# Reshaping a minibinder against a bacterial BFN domain-containing protein

The target is a BFN domain-containing protein from bacteria, and the sequence used here may cover just one domain.

Target sequence: MTEVKVDALLIDNTNNSPVVLLRELNGDRILPIYIGPFEASAIAYALQATKFPRPMTLDLMQLTVQALGGQVYRVIVTKIEQNTYYAELIIKTHSRLITVDARPSDSIGLALRTKAPIFVSEDVMDKASQVVSVADEEKLKELRSKLRNIEPEEFGNYKM

The site spans a strand around L9 to D12 with the adjoining N13, a helix and loop from P37 to F52, and a mostly helical stretch from D136 onward that mixes leucines with charged residues.

Starting binder: NKKKLKKLYNLARMELKGDLFVAKLHKNNPQFSPKTRKGYEKEVKKLEKKIKKVEKAIKKLEKQ

Co-folded model of the target and the binder:
């Protein structure tokens, strides 16, 4: 398995569906995972480090694990079958590791809240990841910078 | 290479739509103060304008 980080939360133009991008820490592979809008909202709040006056569902789940004497140890995206991704939430207690079957979206949301490492099996990476070139990443970074610094009225004057 | 540039603009559009999703999520959440939600409302408007300009740029590349 390889360690990944959440690179971005996107909306696919064709179906308007949220997509979480998992980027390999020590490589050039990116894994796109399609998720529902409720699942995406939980990830979005974690990425923004949004604080709520009352715990939301994944916050409460983290607190419950802690109250039982555990911690979220790691998350693993384990397999893909018939376009369905499977994940395992690994909870460390005093004496043992406990494996919980979970949706990738919930597992990623918990990993972001707990700063637990996220892993992807090589089988999933081989089946569903894409390689992103250094040149394309540099061009995308440049485009992102232009979009961040442009007022809406000025954008129409920029062409490559 | 027009194909590569169009691909980059489409990826940028997907990213802006993700940002718009996040901004709308905060704007519409009553747990935030009216001042905070109004700030996100302004961000929504900015992002919508940026998305329209990116879409126009993509259409220009398709005509060439």

This 64-residue minibinder has two helices joined by a loop, and its first helix makes most of the starting contacts. All structures and binding effects described here are computed, not measured. Each trial makes two substitutions in the running best and is compared with it.

## Trial 1: G18M and L25V

With G18M and L25V, predicted binding is reduced. Methionine in the first helix reaches target L9, L10, I11 and P18, but binder F21 loses target L9, I11 and A40, perhaps through crowding. The shorter valine gives up target Y45 and only grazes S41. The starting design stays.

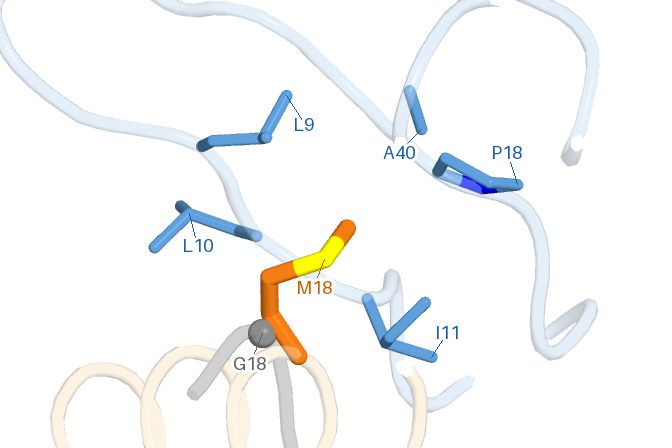
G18M near target L9, L10, I11 and P18, with the old side chain gray, the new one orange and target residues blue. These views use one predicted model apiece and draw its polar contacts as dashes; the text follows the consensus of the predictions, so the two can differ.

## Trial 2: G18V and K50M

Predicted affinity is much lower with G18V and K50M. The original glycine and lysine only brush the target, and the variant cannot be placed reliably. A branched valine may fit poorly against the target strand, though no contacts are available to confirm it.

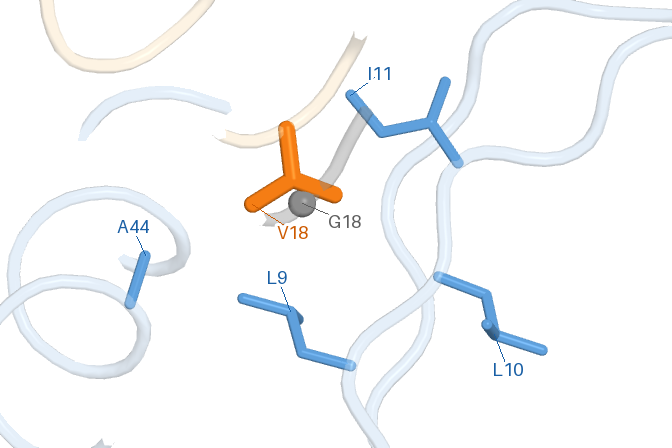
G18V beside target L9, L10, I11 and A44.

## Trial 3: K4Y and K50E

Together, K4Y and K50E improve predicted binding. Tyrosine trades a salt bridge with target D136 for a hydrogen bond and packing, and removes a positive charge beside target K139. On the second helix, glutamate settles against target R148, while binder D19 gains a salt bridge to target R144. Less charge repulsion plausibly helps at both sites. Both substitutions carry forward.

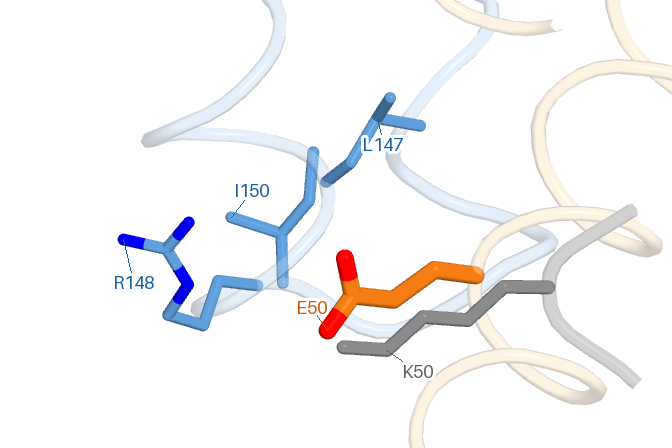
K50E with target L147, R148 and I150.

## Trial 4: L25Y and H26F

L25Y and H26F are expected to hurt binding. Tyrosine keeps leucine's contacts with target S41 and Y45. Phenylalanine rests on target A44 and Q48 but cannot make histidine's hydrogen bond to T50. The neighbouring binder loop also loses contacts, suggesting that the larger rings disturb this end of the helix.

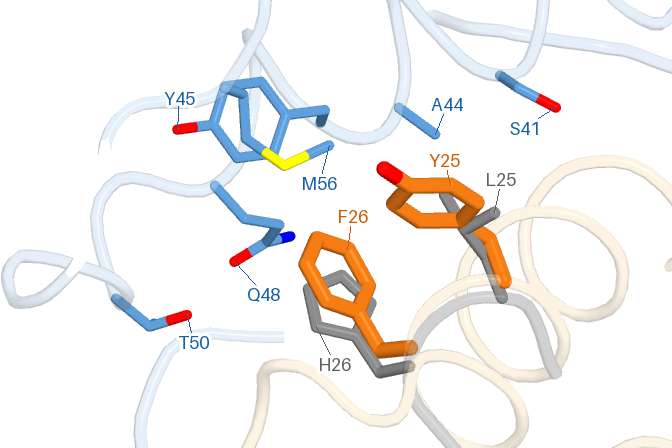
H26F and L25Y among target S41, A44, Y45, Q48 and T50.

## Trial 5: L25A and K46R

Predicted affinity is lower with L25A and K46R. Alanine retains target Y45 but no longer reaches S41, and the hydrogen bonds from binder H26 and N29 disappear. Arginine replaces a lysine with no stable partner and puts positive charge near target R148. Lost packing and repulsion could both contribute.

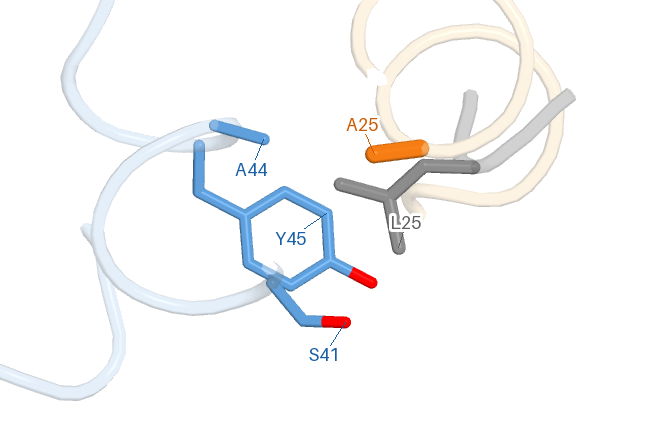
L25A near target S41, A44 and Y45.

## Trial 6: Y9W and N29M

Y9W and N29M leave predicted binding essentially unchanged. Tryptophan adds target L147 to tyrosine's contacts with L143 and F155. In the loop, methionine replaces a hydrogen bond to target Y45 with packing against Y45, T50 and F52, the very partners binder F32 loses. Gains and losses may cancel, and neither substitution is kept.

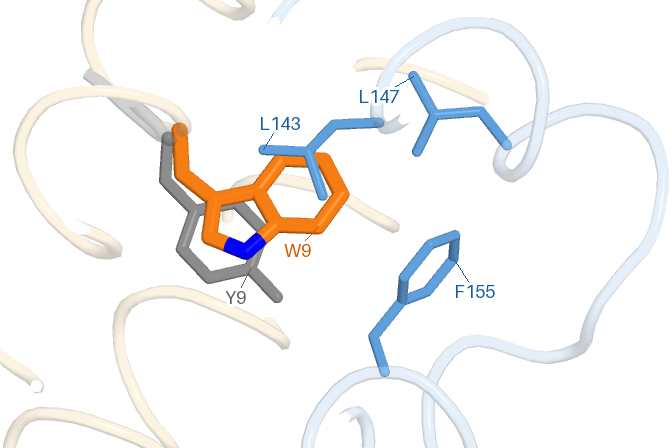
Y9W with target L143, L147 and F155.

## Trial 7: K7A and K17Y

K7A and K17Y sharply reduce predicted binding. Alanine removes a salt bridge to target D136. Tyrosine still lies against target I11 but lacks lysine's hydrogen bond to N13, and binder N10 loses its bond there too. These polar links may help position the first helix.

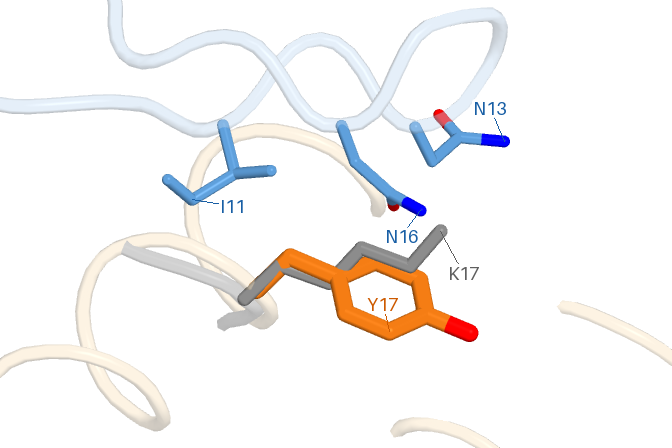
K17Y beside target I11, N13 and N16.

## Trial 8: M14F and E50N

Predicted affinity is far lower for M14F with E50N, and no dependable bound structure emerges. The original methionine lies along target L10 to N13 and makes a backbone hydrogen bond with I11, an arrangement a rigid ring might disrupt. Asparagine also removes the negative charge beside target R148.

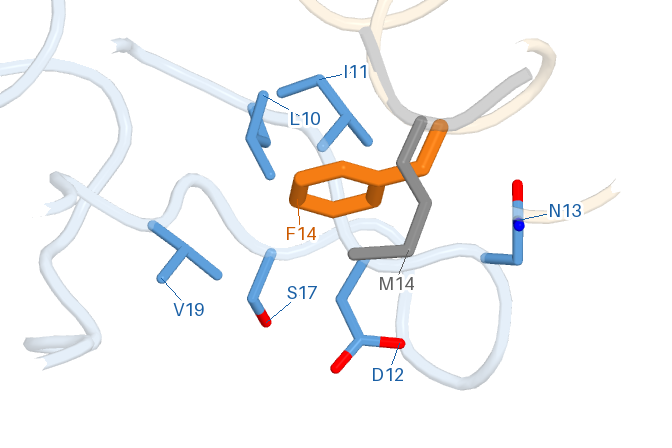
M14F overlaid on the earlier pose, near target L10, I11, D12 and N13.

## Trial 9: D19G and Q31V

D19G and Q31V are expected to hurt binding considerably. Glycine loses the salt bridge to target R144, and valine loses glutamine's loop contact with target F52. The binder also shifts position. Glycine's flexibility may loosen the first helix, compounding the lost contacts.

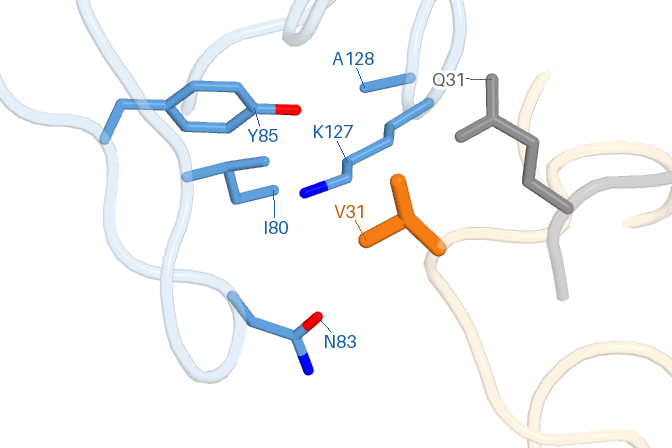
Q31V with the old binder overlaid on the new pose, near target I80, N83 and Y85.

## Trial 10: L8D and A57F

With L8D and A57F, predicted binding is greatly reduced. Beforehand, leucine rests against target K139 and alanine against target F155; afterward, the binder's placement is uncertain. Aspartate may be unwelcome near target D136 and the nearby leucines, or phenylalanine may be too bulky.

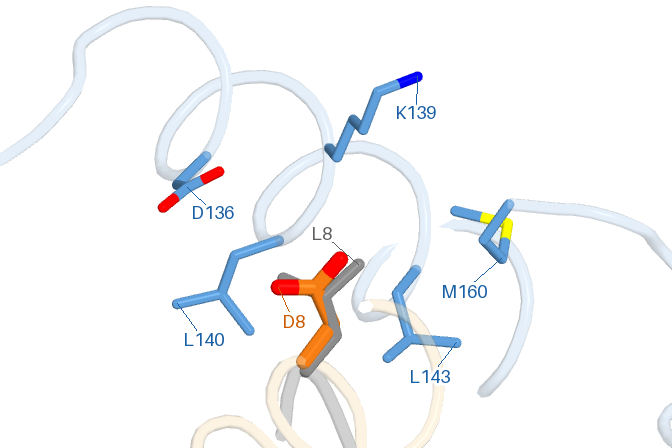
L8D overlaid on the earlier pose, beside target D136, K139, L140 and L143.

## Trial 11: E50K and A57Y

E50K and A57Y lower predicted affinity. The restored lysine exchanges packing against target R148 for a hydrogen bond to the L147 backbone, while tyrosine loses alanine's contact with target F155. Binder D19 also loses its bridge to target R144. This partial reversal of trial 3 fits a preference for glutamate at position 50, without isolating it.

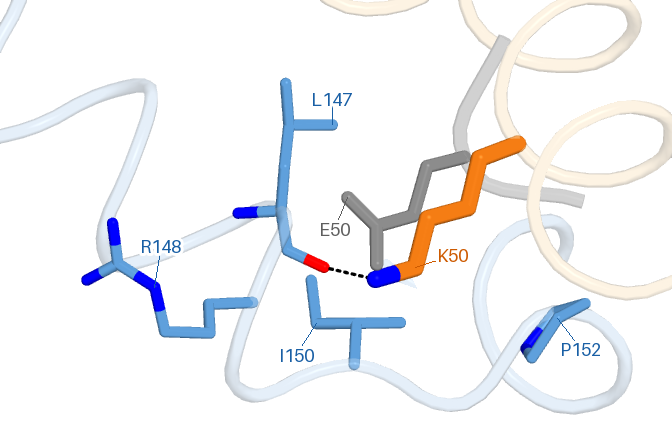
E50K near target L147, R148, I150 and P152.

## Trial 12: N10Q and K53F

Predicted affinity is higher with N10Q and K53F. Glutamine drops a backbone hydrogen bond with target N13. Phenylalanine gives up lysine's hydrogen bonds to the target backbone but nestles among L147, I150, F155 and Y158, a hydrophobic patch suited to a ring. Binder E43 and E50 also gain salt bridges to target R148. These second-helix contacts probably outweigh the losses, and both substitutions join the running best.

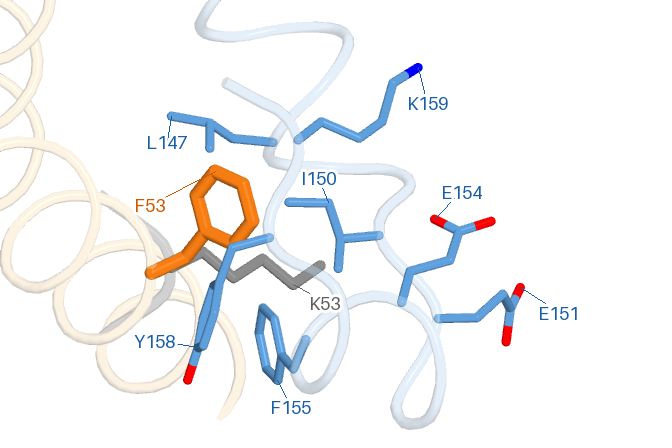
K53F with target L147, I150, F155 and Y158.

## Trial 13: R13L and K46R

R13L and K46R strongly reduce predicted binding. The old side chains touch target N13 and R148, respectively, whereas neither replacement holds a lasting contact. The binder shifts, and its K17 loses the hydrogen bond to target N13. Either substitution could drive that movement.

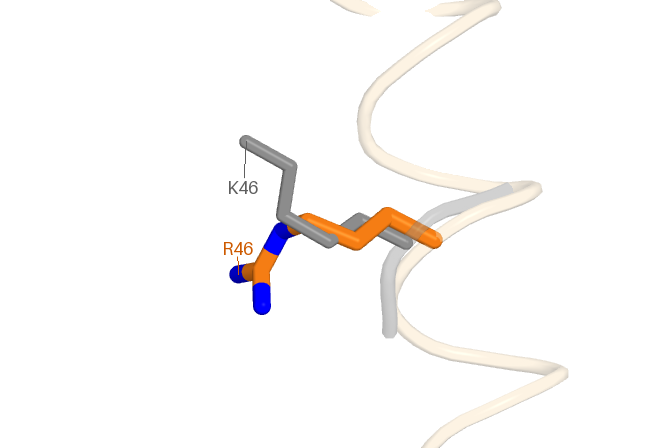
K46R with the old binder overlaid on the new pose and no target residue close enough to draw.

## Trial 14: Y9F and A12E

Predicted binding is much reduced with Y9F and A12E. Phenylalanine keeps tyrosine's contact with target L143, and glutamate forms a salt bridge to target R144, which alanine only skims. However, binder L8 loses target L140 and L143, and binder E15 loses L140. The new bridge may come at the expense of hydrophobic packing.

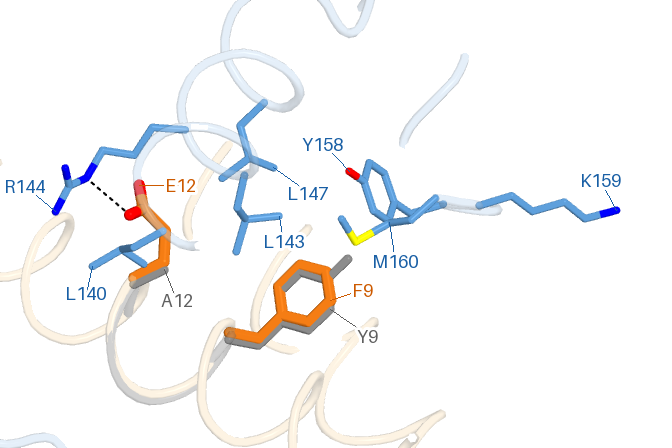
A12E and Y9F near target L140, L143, R144 and L147.

## Trial 15: L8F and K56V

L8F and K56V give far lower predicted affinity, with no trustworthy model of the complex. The original leucine fits against target K139, L140 and L143, while the lysine has no regular partner. Crowding by phenylalanine is plausible, although valine could also weaken the second helix.

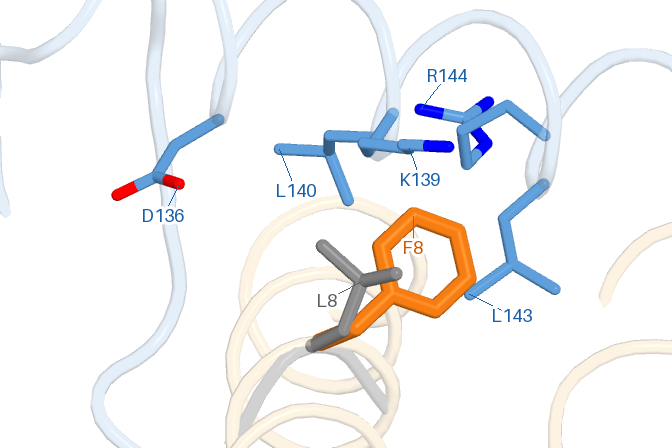
L8F overlaid on the earlier pose, near target K139, L140 and L143.

## Trial 16: L11A and E50L

L11A and E50L are expected to hurt binding substantially. Alanine still touches target L140, with less side chain to bury. The new leucine contacts target L147 and F155 but cannot keep glutamate's salt bridge to R148. Binder L8, L16 and V22 also lose contacts, suggesting a looser fit along the first helix.

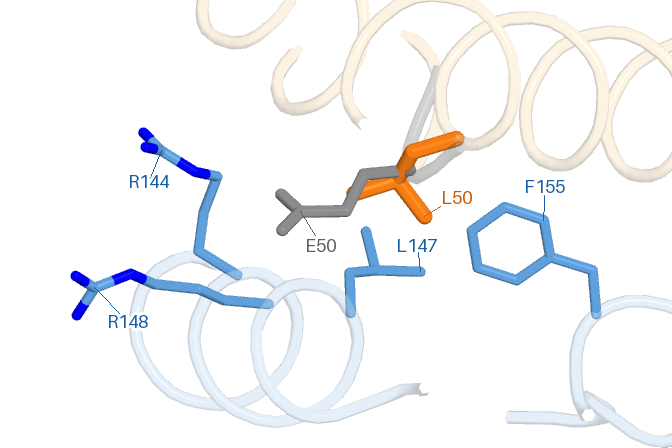
E50L among target R144, L147, R148 and F155.

## Trial 17: A12G and R13T

A12G and R13T reduce predicted binding. Threonine replaces arginine's packing against target N13 with a hydrogen bond, and glycine, like alanine, hardly meets the target. Binder L8, E15 and E50 lose packing against target L143, L140 and R148, respectively, possibly because both new residues favor a helix less.

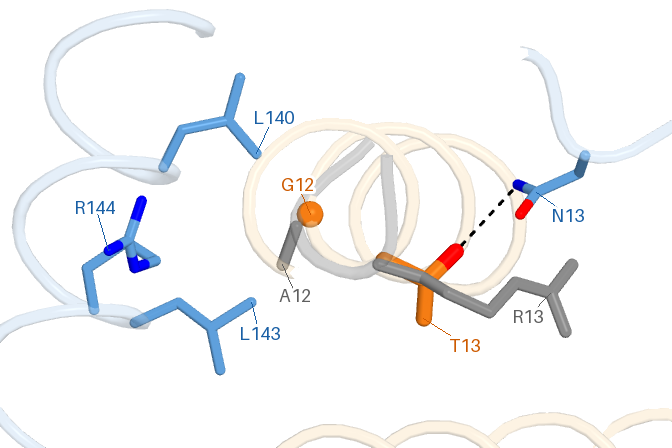
A12G and R13T with target N13, L140, L143 and R144.

## The final design: K4Y, N10Q, K50E and K53F

The overall best comes from trial 12. Its predicted binding is greatly improved over the start, and its interface is modelled with confidence.

Final sequence: NKKYLKKLYQLARMELKGDLFVAKLHKNNPQFSPKTRKGYEKEVKKLEKEIKFVEKAIKKLEKQ

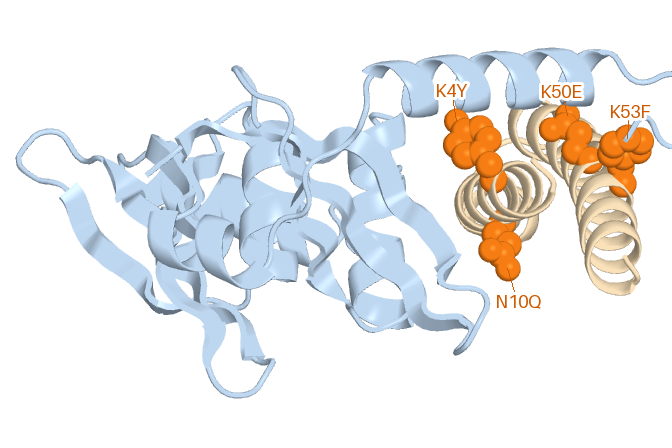
The final complex, with the target pale blue, the binder pale orange and the side chains of K4Y, N10Q, K50E and K53F as orange spheres.

## What this target wants from a binder

Because the substitutions come in pairs, preferences at single positions remain inferences. On the binder's second helix, the predictions favor an aromatic residue at 53 against target L147, I150, F155 and Y158, with glutamates at 43 and 50 facing target R148.

Along the first helix, they favor tyrosine at 4 near target D136, leucines at 8 and 11 against target L140, and acidic residues at 15 and 19 beside target R144. Binder M14 and F21 supply hydrophobic packing against the target strand, while binder K17 hydrogen-bonds to target N13. Around the loop, binder L25, H26, N29 and F32 cover target Y45, T50 and F52 with a mix of packing and hydrogen bonds.

The predictions disfavor designs that enlarge binder G18, replace A12 with glutamate or glycine, put rings at 8, 14 or 57, resize L25, or remove the charges at 7, 13, 17, 19 or 50. Above all, they argue against gaining one contact at the cost of the packing around it.